# Mutating a nanobody against a bacterial hydrolase

The target is bacterial 2-amino-thiazoline-4-carboxylic acid hydrolase: MDDELPILEIRRIEANIIKPIYEEMVIELGEEKARQILTTAINKDAVRQGMELAASTNLPNNLETFDSLMVRWSKGDALTKEPVHTSENRLEFNVTRCKYAETYAEMGLSHIGAILSCGRDGSLCEGYNPEVTLTRTQTIMSGATHCDFRFKIDK

The starting nanobody, numbered sequentially along its chain: EVQLVESGGGLVQPGGSLRLSCAASGFTFSSYEMSWVRQAPGKGLEWIGRIKVRGSTNYNPSLESLVTISRDNSKNTLYLQMNSLRAEDTATYYCARDNNYLTGTIEGLDYWGQGTTVTVSS

Predicted structure:
């Protein structure tokens, strides 16, 4: 029934072309400028994707709906998640395995993996519902044992 | 080259107000979350708050009633409005750029300004 590609597969397809483009940008502009351009483009795309998530459902754009929409990011065992706390105004879990990080390592892209994926998460939230705040103090992409996702809505 | 330059610090009386500015250059300012951090003499760094790309803000709960963060993307400028200042608000105030993947923490701030000093004294 569902024809949507898993987000992990989409990120792999994107990374295949981003890699040679990024390498050329580094040659022409230096790494710092190349990273800034990539970060800007990815952040804008993440906001767009978040807005599309909000529009994709007739349900209220709350944390419960957000959690249900994020299942696509976990398809293909891409994320192993451990719940921490769930309520009307808090959605908290740890990610203990991240195939996005593994995929970028296999492609030789670990040095921009945070830009390609982790950096999207705050912008995705903002596009979905500007009242949602993400706090995350560590990531597997950066070498930690888990990512500590803490979403909340302040009233 | 990324540069962040704070200004607007100085001496202010208790109960007074002050607005700090941070001029940003060398990057696409409108695409980054930005934070303010302060350090009182002899103390550690204290995160004040952040402003997200679309303008919503998130504050340290202990400071939320005293501060307002805003941004003007057309001027590449970040602002910190402080009201009802107290002696304990004496500090060096820094603006900093968020790296977008470690959020709500000082460890996620990848570029910092030189700081501007605010002294609250009667």
């Amino acid at each position: 029934m569902d024809d949507e590609l898993p987000i992990l597969e989409i990120r792999r397809i994107e990374a295949n072309i981003i890699k040679p483009i990024y390498e050329e940008m580094v040659i022409e502009l230096g790494e710092e400028k190349a990273r800034q351009i990539l970060t800007t483009a990815i952040n804008k795309d993440a906001v767009r994707q978040g807005m599309e998530l909000a529009a994709s459902t007739n349900l209220p754009n709350n944390l419960e709906t957000f959690d249900s929409l994020m299942v696509r990011w976990s398809k293909g065992d891409a994320l192993t998640k451990e719940p921490v706390h769930t309520s009307e105004n808090r959605l908290e879990f740890n990610v203990t395995r991240c195939k996005y990080a593994e995929t970028y390592a296999e492609m030789g892209l670990s040095h921009i993996g945070a830009i390609l994926s982790c950096g999207r998460d705050g912008s995705l939230c903002e596009g979905y519902n500007p009242e949602v705040t993400l706090t995350r103090t560590q990531t597997i992409m950066s070498g930690a044992t888990h990512c500590d996702f803490r979403f909340k809505i302040d009233k | 080259e990324v540069q962040l330059v704070e200004s607007g610090g100085g001496l202010v009386q208790p109960g007074g107000s002050l607005r700090l500015s941070c001029a940003a250059s060398g990057f696409t300012f409108s695409s980054y979350e930005m934070s303010w951090v302060r350090q009182a003499p002899g103390k550690g760094l204290e995160w004040i708050g952040r402003i997200k790309v679309r303008g919503s803000t998130n504050y340290n709960p202990s400071l939320e009633s005293l501060v307002t963060i805003s941004r003007d993307n057309s001027k590449n400028t970040l602002y910190l409005q402080m009201n009802s200042l107290r002696a304990e608000d004496t500090a060096t105030y820094y603006c900093a750029r968020d790296n977008n993947y470690l959020t709500g923490t000082i460890e996620g701030l990848d570029y910092w300004g030189q700081g501007t000093t605010v002294t609250v004294s009667s």

Structures and outcomes are computed, not measured, with each mutation's effect inferred from how a prediction model rates the interface.

## Leucine at 53, valine at 101

With leucine in place of Val53 and valine in place of Tyr101, the starting nanobody is predicted to be far outperformed as a binder. The longer Leu53 rests against target Glu126, which valine only grazed. Val101 gives up target Cys118 but keeps Ala114 and a backbone hydrogen bond to Arg136. Either mutation could explain the gain, and this variant becomes the parent for further changes.

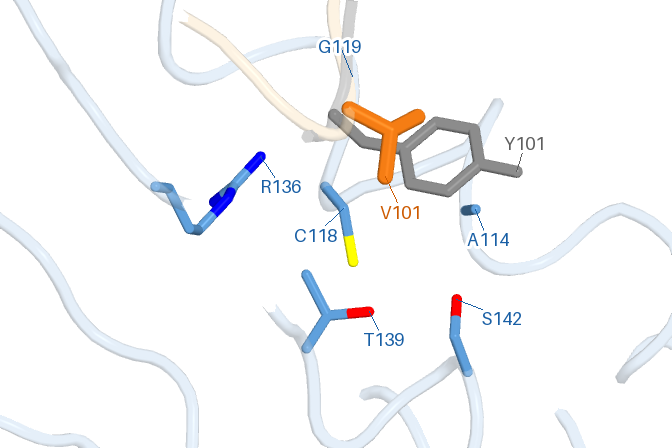
Valine (orange) in place of Tyr101 (gray), with target residues including Ala114, Cys118 and Arg136 in blue. Each close-up shows one of several predicted models, with close polar atoms joined by dashes; the text goes by what most predictions agree on, which may be fewer bonds.

## Glycine at 56, aspartate at 103

Predicted engagement of the target wanes with glycine in place of Ser56 and aspartate in place of Thr103. Asp103 gains a salt bridge to target Arg136, but both old hydroxyls disappear, along with their hydrogen bonds to the target backbone at Pro130, Leu134 and Arg136. The charge pair seems insufficient compensation, and the parent stays.

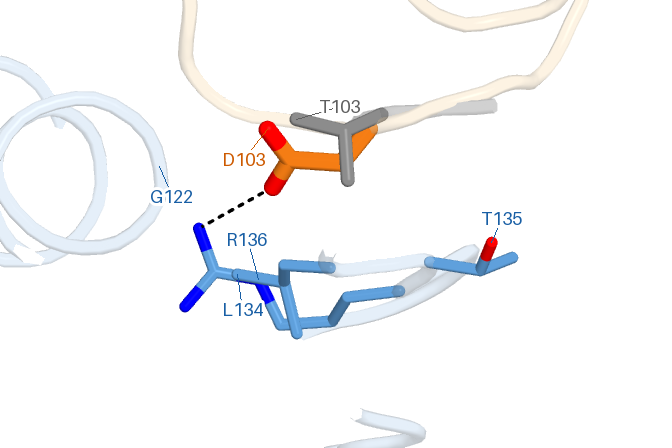
Aspartate in place of Thr103, with target Leu134, Thr135 and Arg136.

## Tyrosine at 101, asparagine at 102

This variant puts tyrosine back in place of Val101 and asparagine in place of Leu102. The predicted outcome is a decline in binding. Tyr101 recovers target Cys118, while the polar Asn102 keeps target Thr137 but loses Gln138. Lost leucine packing may be the cost, though tyrosine could contribute. Neither is kept.

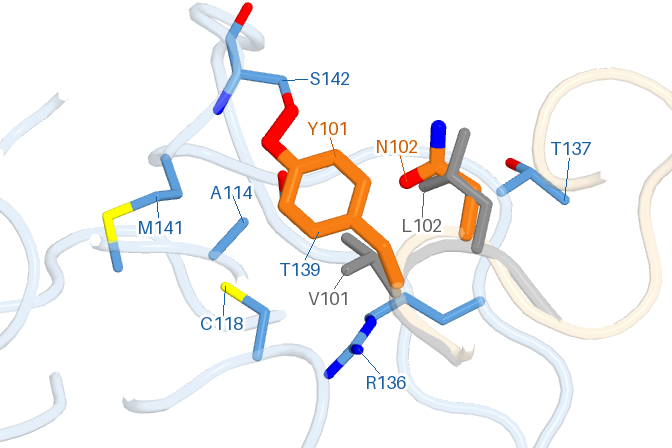
Tyrosine in place of Val101 and asparagine in place of Leu102, with target Cys118 and Thr137.

## Glutamine at 33, histidine at 111

With glutamine in place of Glu33 and histidine in place of Tyr111, binding is expected to be comparable. Neither residue at 33 makes steady contact. His111 loses a hydrogen bond to target Glu32, while binder Arg97 gains one to target Gln36. Such trades may cancel, and the parent stands.

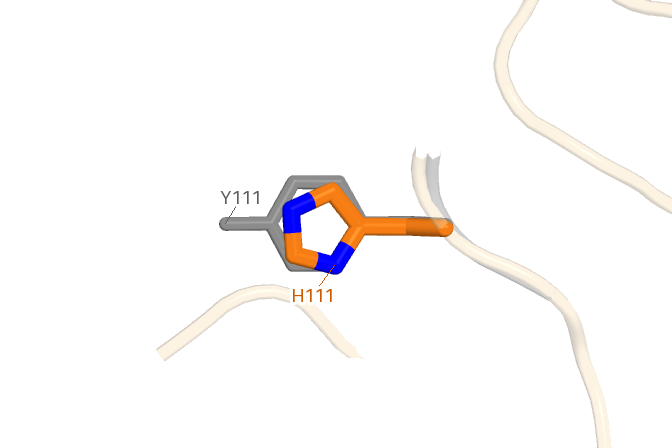
Histidine in place of Tyr111, with the parent overlaid on the new pose and no target residue close enough to draw.

## Threonine at 100, leucine at 104

Threonine in place of Asn100 and leucine in place of Gly104 render the nanobody a far weaker predicted binder. In the parent, Asn100 hydrogen-bonds to target Asn43, and Gly104 skims target Thr135. Added branching or bulk might distort this loop, CDR3, but the variant cannot be placed reliably, so contacts offer no explanation. Both mutations are dropped.

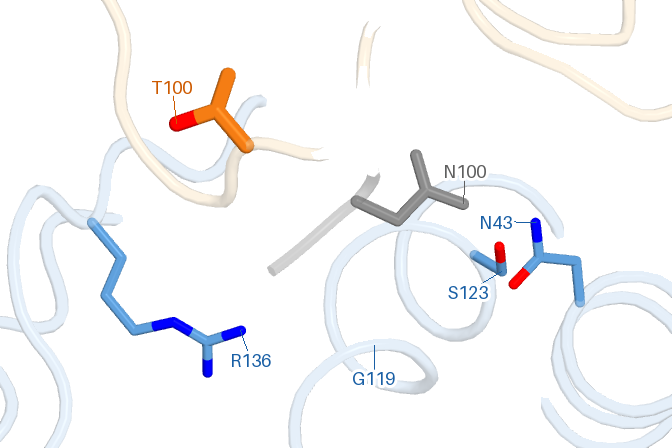
Threonine in place of Asn100, overlaid on the parent's pose, with target Asn43 and Ser123.

## Arginine at 52

If arginine goes in place of Lys52, the variant is predicted to outbind the parent. Arg52 preserves lysine's hydrogen bonds to the target backbone at Pro130 and Val132 and adds packing against Glu126 and Thr133, probably thanks to its broad, flat tip. Binder Leu53 also settles against target Asn43 and Val47. Although binder Ser56 and Thr103 lose hydrogen bonds, the mutation carries forward.

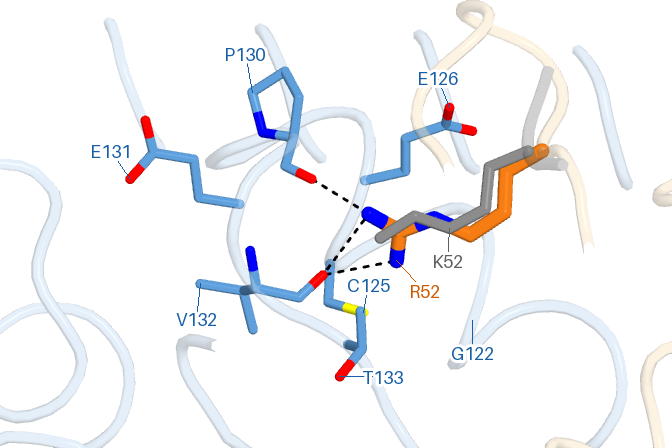
Arginine in place of Lys52, with target Glu126, Pro130, Val132 and Thr133.

## Histidine at 54, leucine at 58

With histidine in place of Arg54 and leucine in place of Asn58, modelled engagement falls sharply. The shorter His54 still meets target Glu126 but loses Val47, Met51 and a hydrogen bond to Gly127. Leu58 slips off target Thr133. Uncovering the hydrophobic Val47 and Met51 plausibly contributes, and the parent stays.

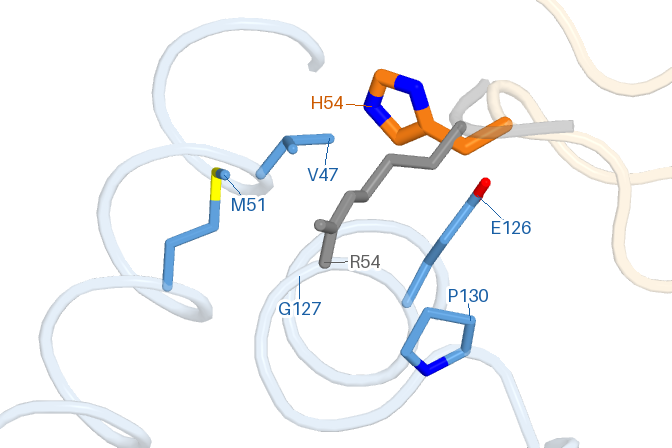
Histidine in place of Arg54, with target Val47, Met51 and Glu126.

## Glutamine at 32, leucine at 54

The nanobody takes glutamine in place of Tyr32 and leucine in place of Arg54. The result is an improvement in predicted binding. Leu54 covers target Val47, Met51 and Glu126 as arginine did, suggesting that this spot needs nonpolar reach more than charge. Gln32 largely lets go of target Thr39, while binder Ser31 gains a hydrogen bond to target Thr40. Both mutations are kept.

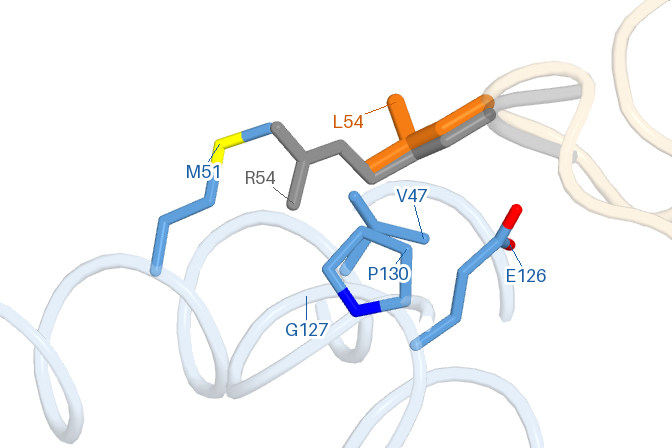
Leucine in place of Arg54, with target Val47, Met51 and Glu126.

## Aspartate at 30, glycine at 31

With aspartate in place of Ser30 and glycine in place of Ser31, binding is expected to be better. Ser30 had no steady partner, whereas Asp30 forms a salt bridge with target Lys44, a plausible source of the gain. Gly31 sheds serine's contacts with target Thr40 but retains the backbone hydrogen bond to Asn43. This variant becomes the parent.

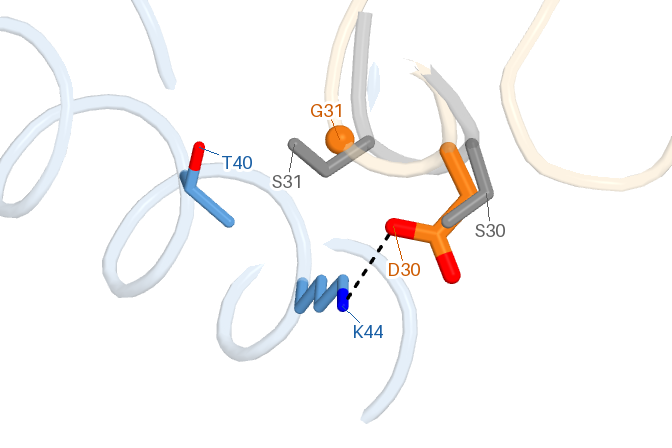
Aspartate in place of Ser30 and glycine in place of Ser31, with target Thr40 and Lys44.

## Methionine at 56, arginine at 100

Methionine in place of Ser56 and arginine in place of Asn100 make predicted binding much weaker. Met56 lacks the hydroxyl that bonded to target Glu126, and Arg100 loses asparagine's contacts with target Asn43, Gly119, Ser123 and Arg136. Binder Arg52 also releases target Pro130 and Val132, so the larger side chains may disturb their surroundings. Neither is kept.

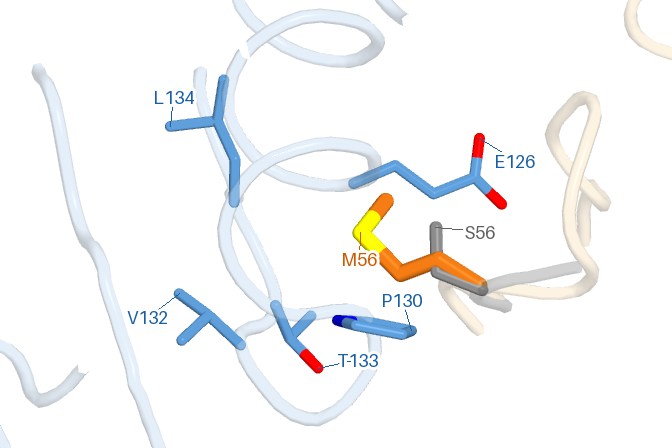
Methionine in place of Ser56, with the parent overlaid on the new pose, near target Glu126 and Thr133.

## Phenylalanine at 32, glycine at 100

Given phenylalanine in place of Gln32 and glycine in place of Asn100, the variant is predicted to roughly match the parent. Phe32 leans on target Thr39, which glutamine only brushed. Gly100 forfeits hydrogen bonds to target Asn43, Ser123 and Arg136, suggesting that they are dispensable or offset by new ones elsewhere. The parent stays.

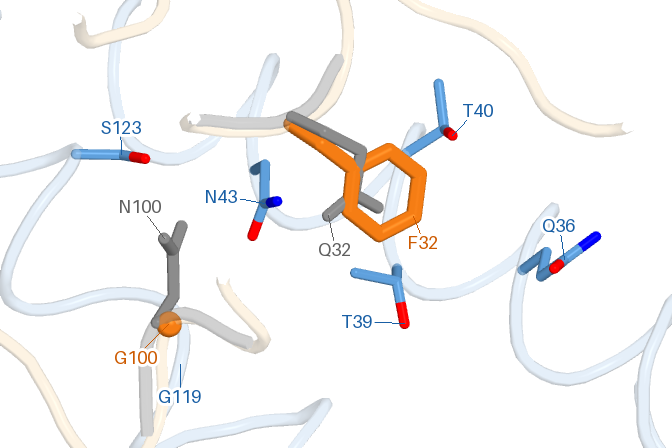
Phenylalanine in place of Gln32 and glycine in place of Asn100, with target Thr39, Asn43 and Ser123.

## Phenylalanine at 32, threonine at 99

With phenylalanine in place of Gln32 and threonine in place of Asn99, computed engagement persists about unchanged. The ring lies against target Gln36 and Thr39, while position 99 still has no steady partner. Binder Thr103 loses packing against target Leu134 and Thr135, perhaps cancelling any gain. Neither mutation carries forward.

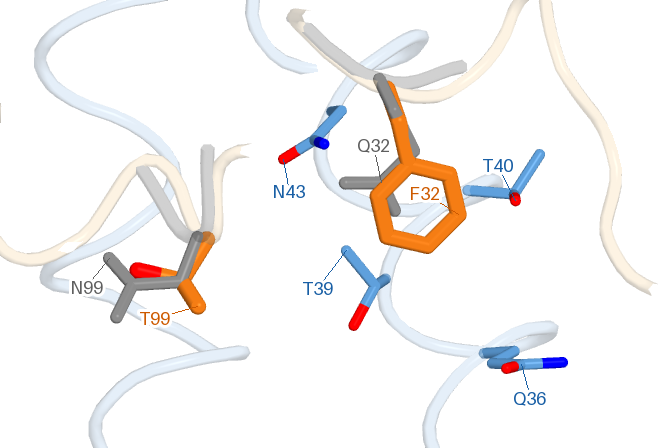
Phenylalanine in place of Gln32 and threonine in place of Asn99, with target Gln36 and Thr39.

## Methionine at 54

This variant has methionine in place of Leu54. The prediction is essentially no change in binding. Met54 keeps target Val47 and Glu126 but loses Met51, so that last contact appears optional. Leucine stays.

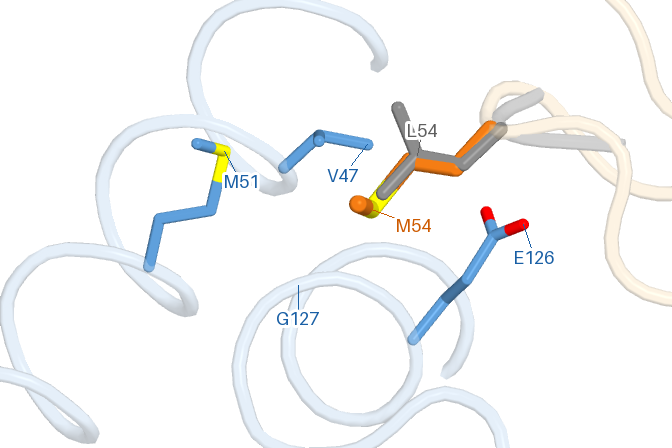
Methionine in place of Leu54, with target Val47, Met51 and Glu126.

## Tyrosine at 54, serine at 101

With tyrosine in place of Leu54 and serine in place of Val101, binding is expected to be poorer. Tyr54 loses target Met51, and the small, polar Ser101 loses target Ala114. Since methionine gave up Met51 without evident cost, suspicion falls on the serine or on tyrosine's bulk. The parent stands.

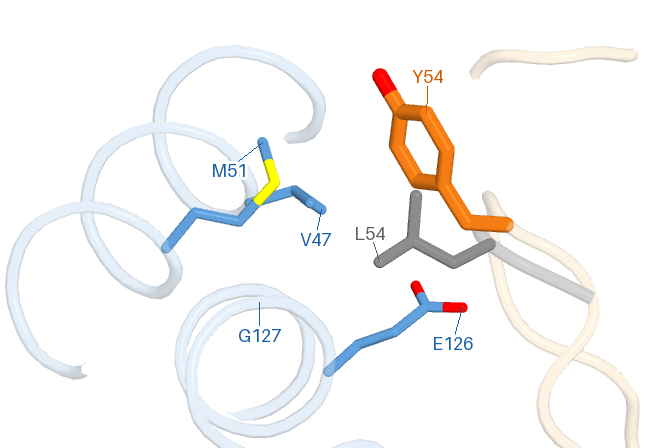
Tyrosine in place of Leu54, with target Val47, Met51 and Glu126.

## Leucine at 31, glutamate at 58

Leucine in place of Gly31 and glutamate in place of Asn58 leave the nanobody a weaker predicted binder. Glu58 keeps target Thr133 and adds a salt bridge to Lys152. Leu31 presses against target Thr40 and Lys44, but binder Asp30 and Leu53 both lose that lysine, perhaps crowded out. Both mutations are dropped.

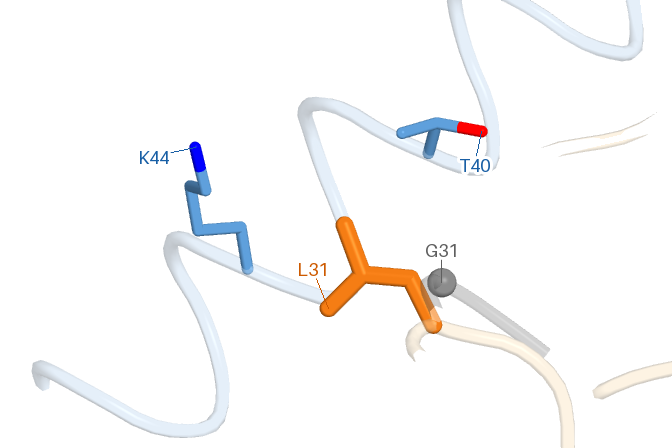
Leucine in place of Gly31, with target Thr40 and Lys44.

## Tyrosine at 33, glycine at 100

With tyrosine in place of Glu33 and glycine in place of Asn100, the parent is predicted to be outperformed. Tyr33 hydrogen-bonds to the side chain and backbone of target Ser123, which glutamate hardly reached. Gly100 gives up asparagine's bond to that serine, possibly making room for the ring. Binder Gly26 and Phe27 also gain contacts with target Gln36, though CDR3 loses some packing. Both mutations are kept.

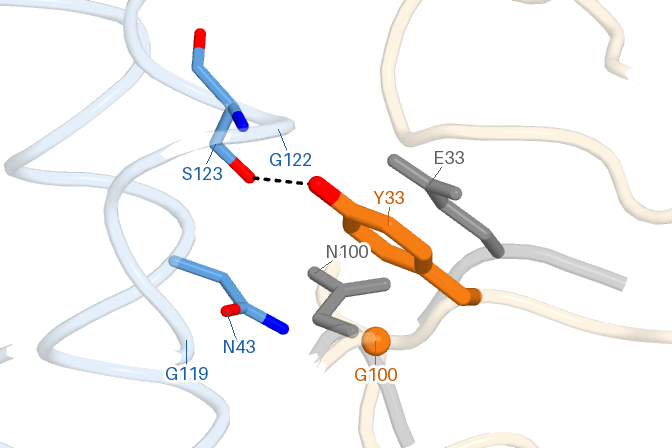
Tyrosine in place of Glu33 and glycine in place of Asn100, with target Asn43 and Ser123.

## What this target wants

The best design overall, predicted to bind far better than the start, carries Asp30, Gly31, Gln32, Tyr33, Arg52, Leu53, Leu54, Gly100 and Val101.

Its sequence: EVQLVESGGGLVQPGGSLRLSCAASGFTFDGQYMSWVRQAPGKGLEWIGRIRLLGSTNYNPSLESLVTISRDNSKNTLYLQMNSLRAEDTATYYCARDNGVLTGTIEGLDYWGQGTTVTVSS

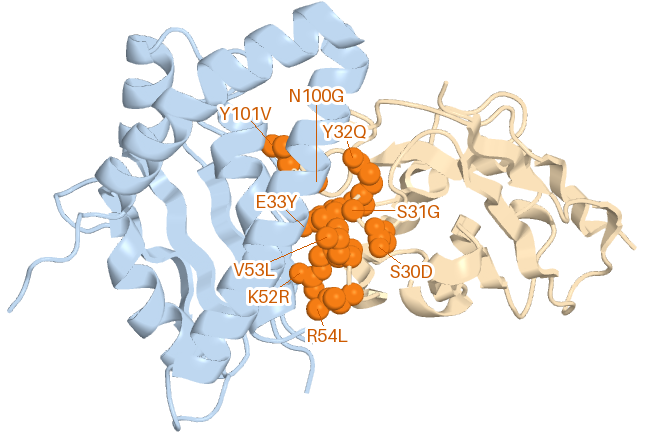
The final complex, with the target pale blue, the binder pale orange and mutated side chains as orange spheres.

In CDR1, the predictions favor an acid at 30 facing target Lys44, a small neighbor at 31, and tyrosine at 33 reaching target Ser123, paired with glycine at 100.

In CDR2, which gathers around target Glu126, they favor arginine at 52, the only gain isolated to one mutation. They also favor leucine at 53 and leucine or methionine at 54 against target Val47, with hydrogen-bonding Ser56 and Asn58 retained.

In CDR3, they favor valine at 101, leucine at 102 against target Thr137 and Gln138, and a threonine hydroxyl at 103 for the target backbone at Leu134 and Arg136.

They disfavor bulk at 31, histidine at 54, and threonine or arginine at 100 alongside larger residues at 104 or 56, though each verdict comes from paired mutations. They also argue against buying a new salt bridge at the cost of existing contacts.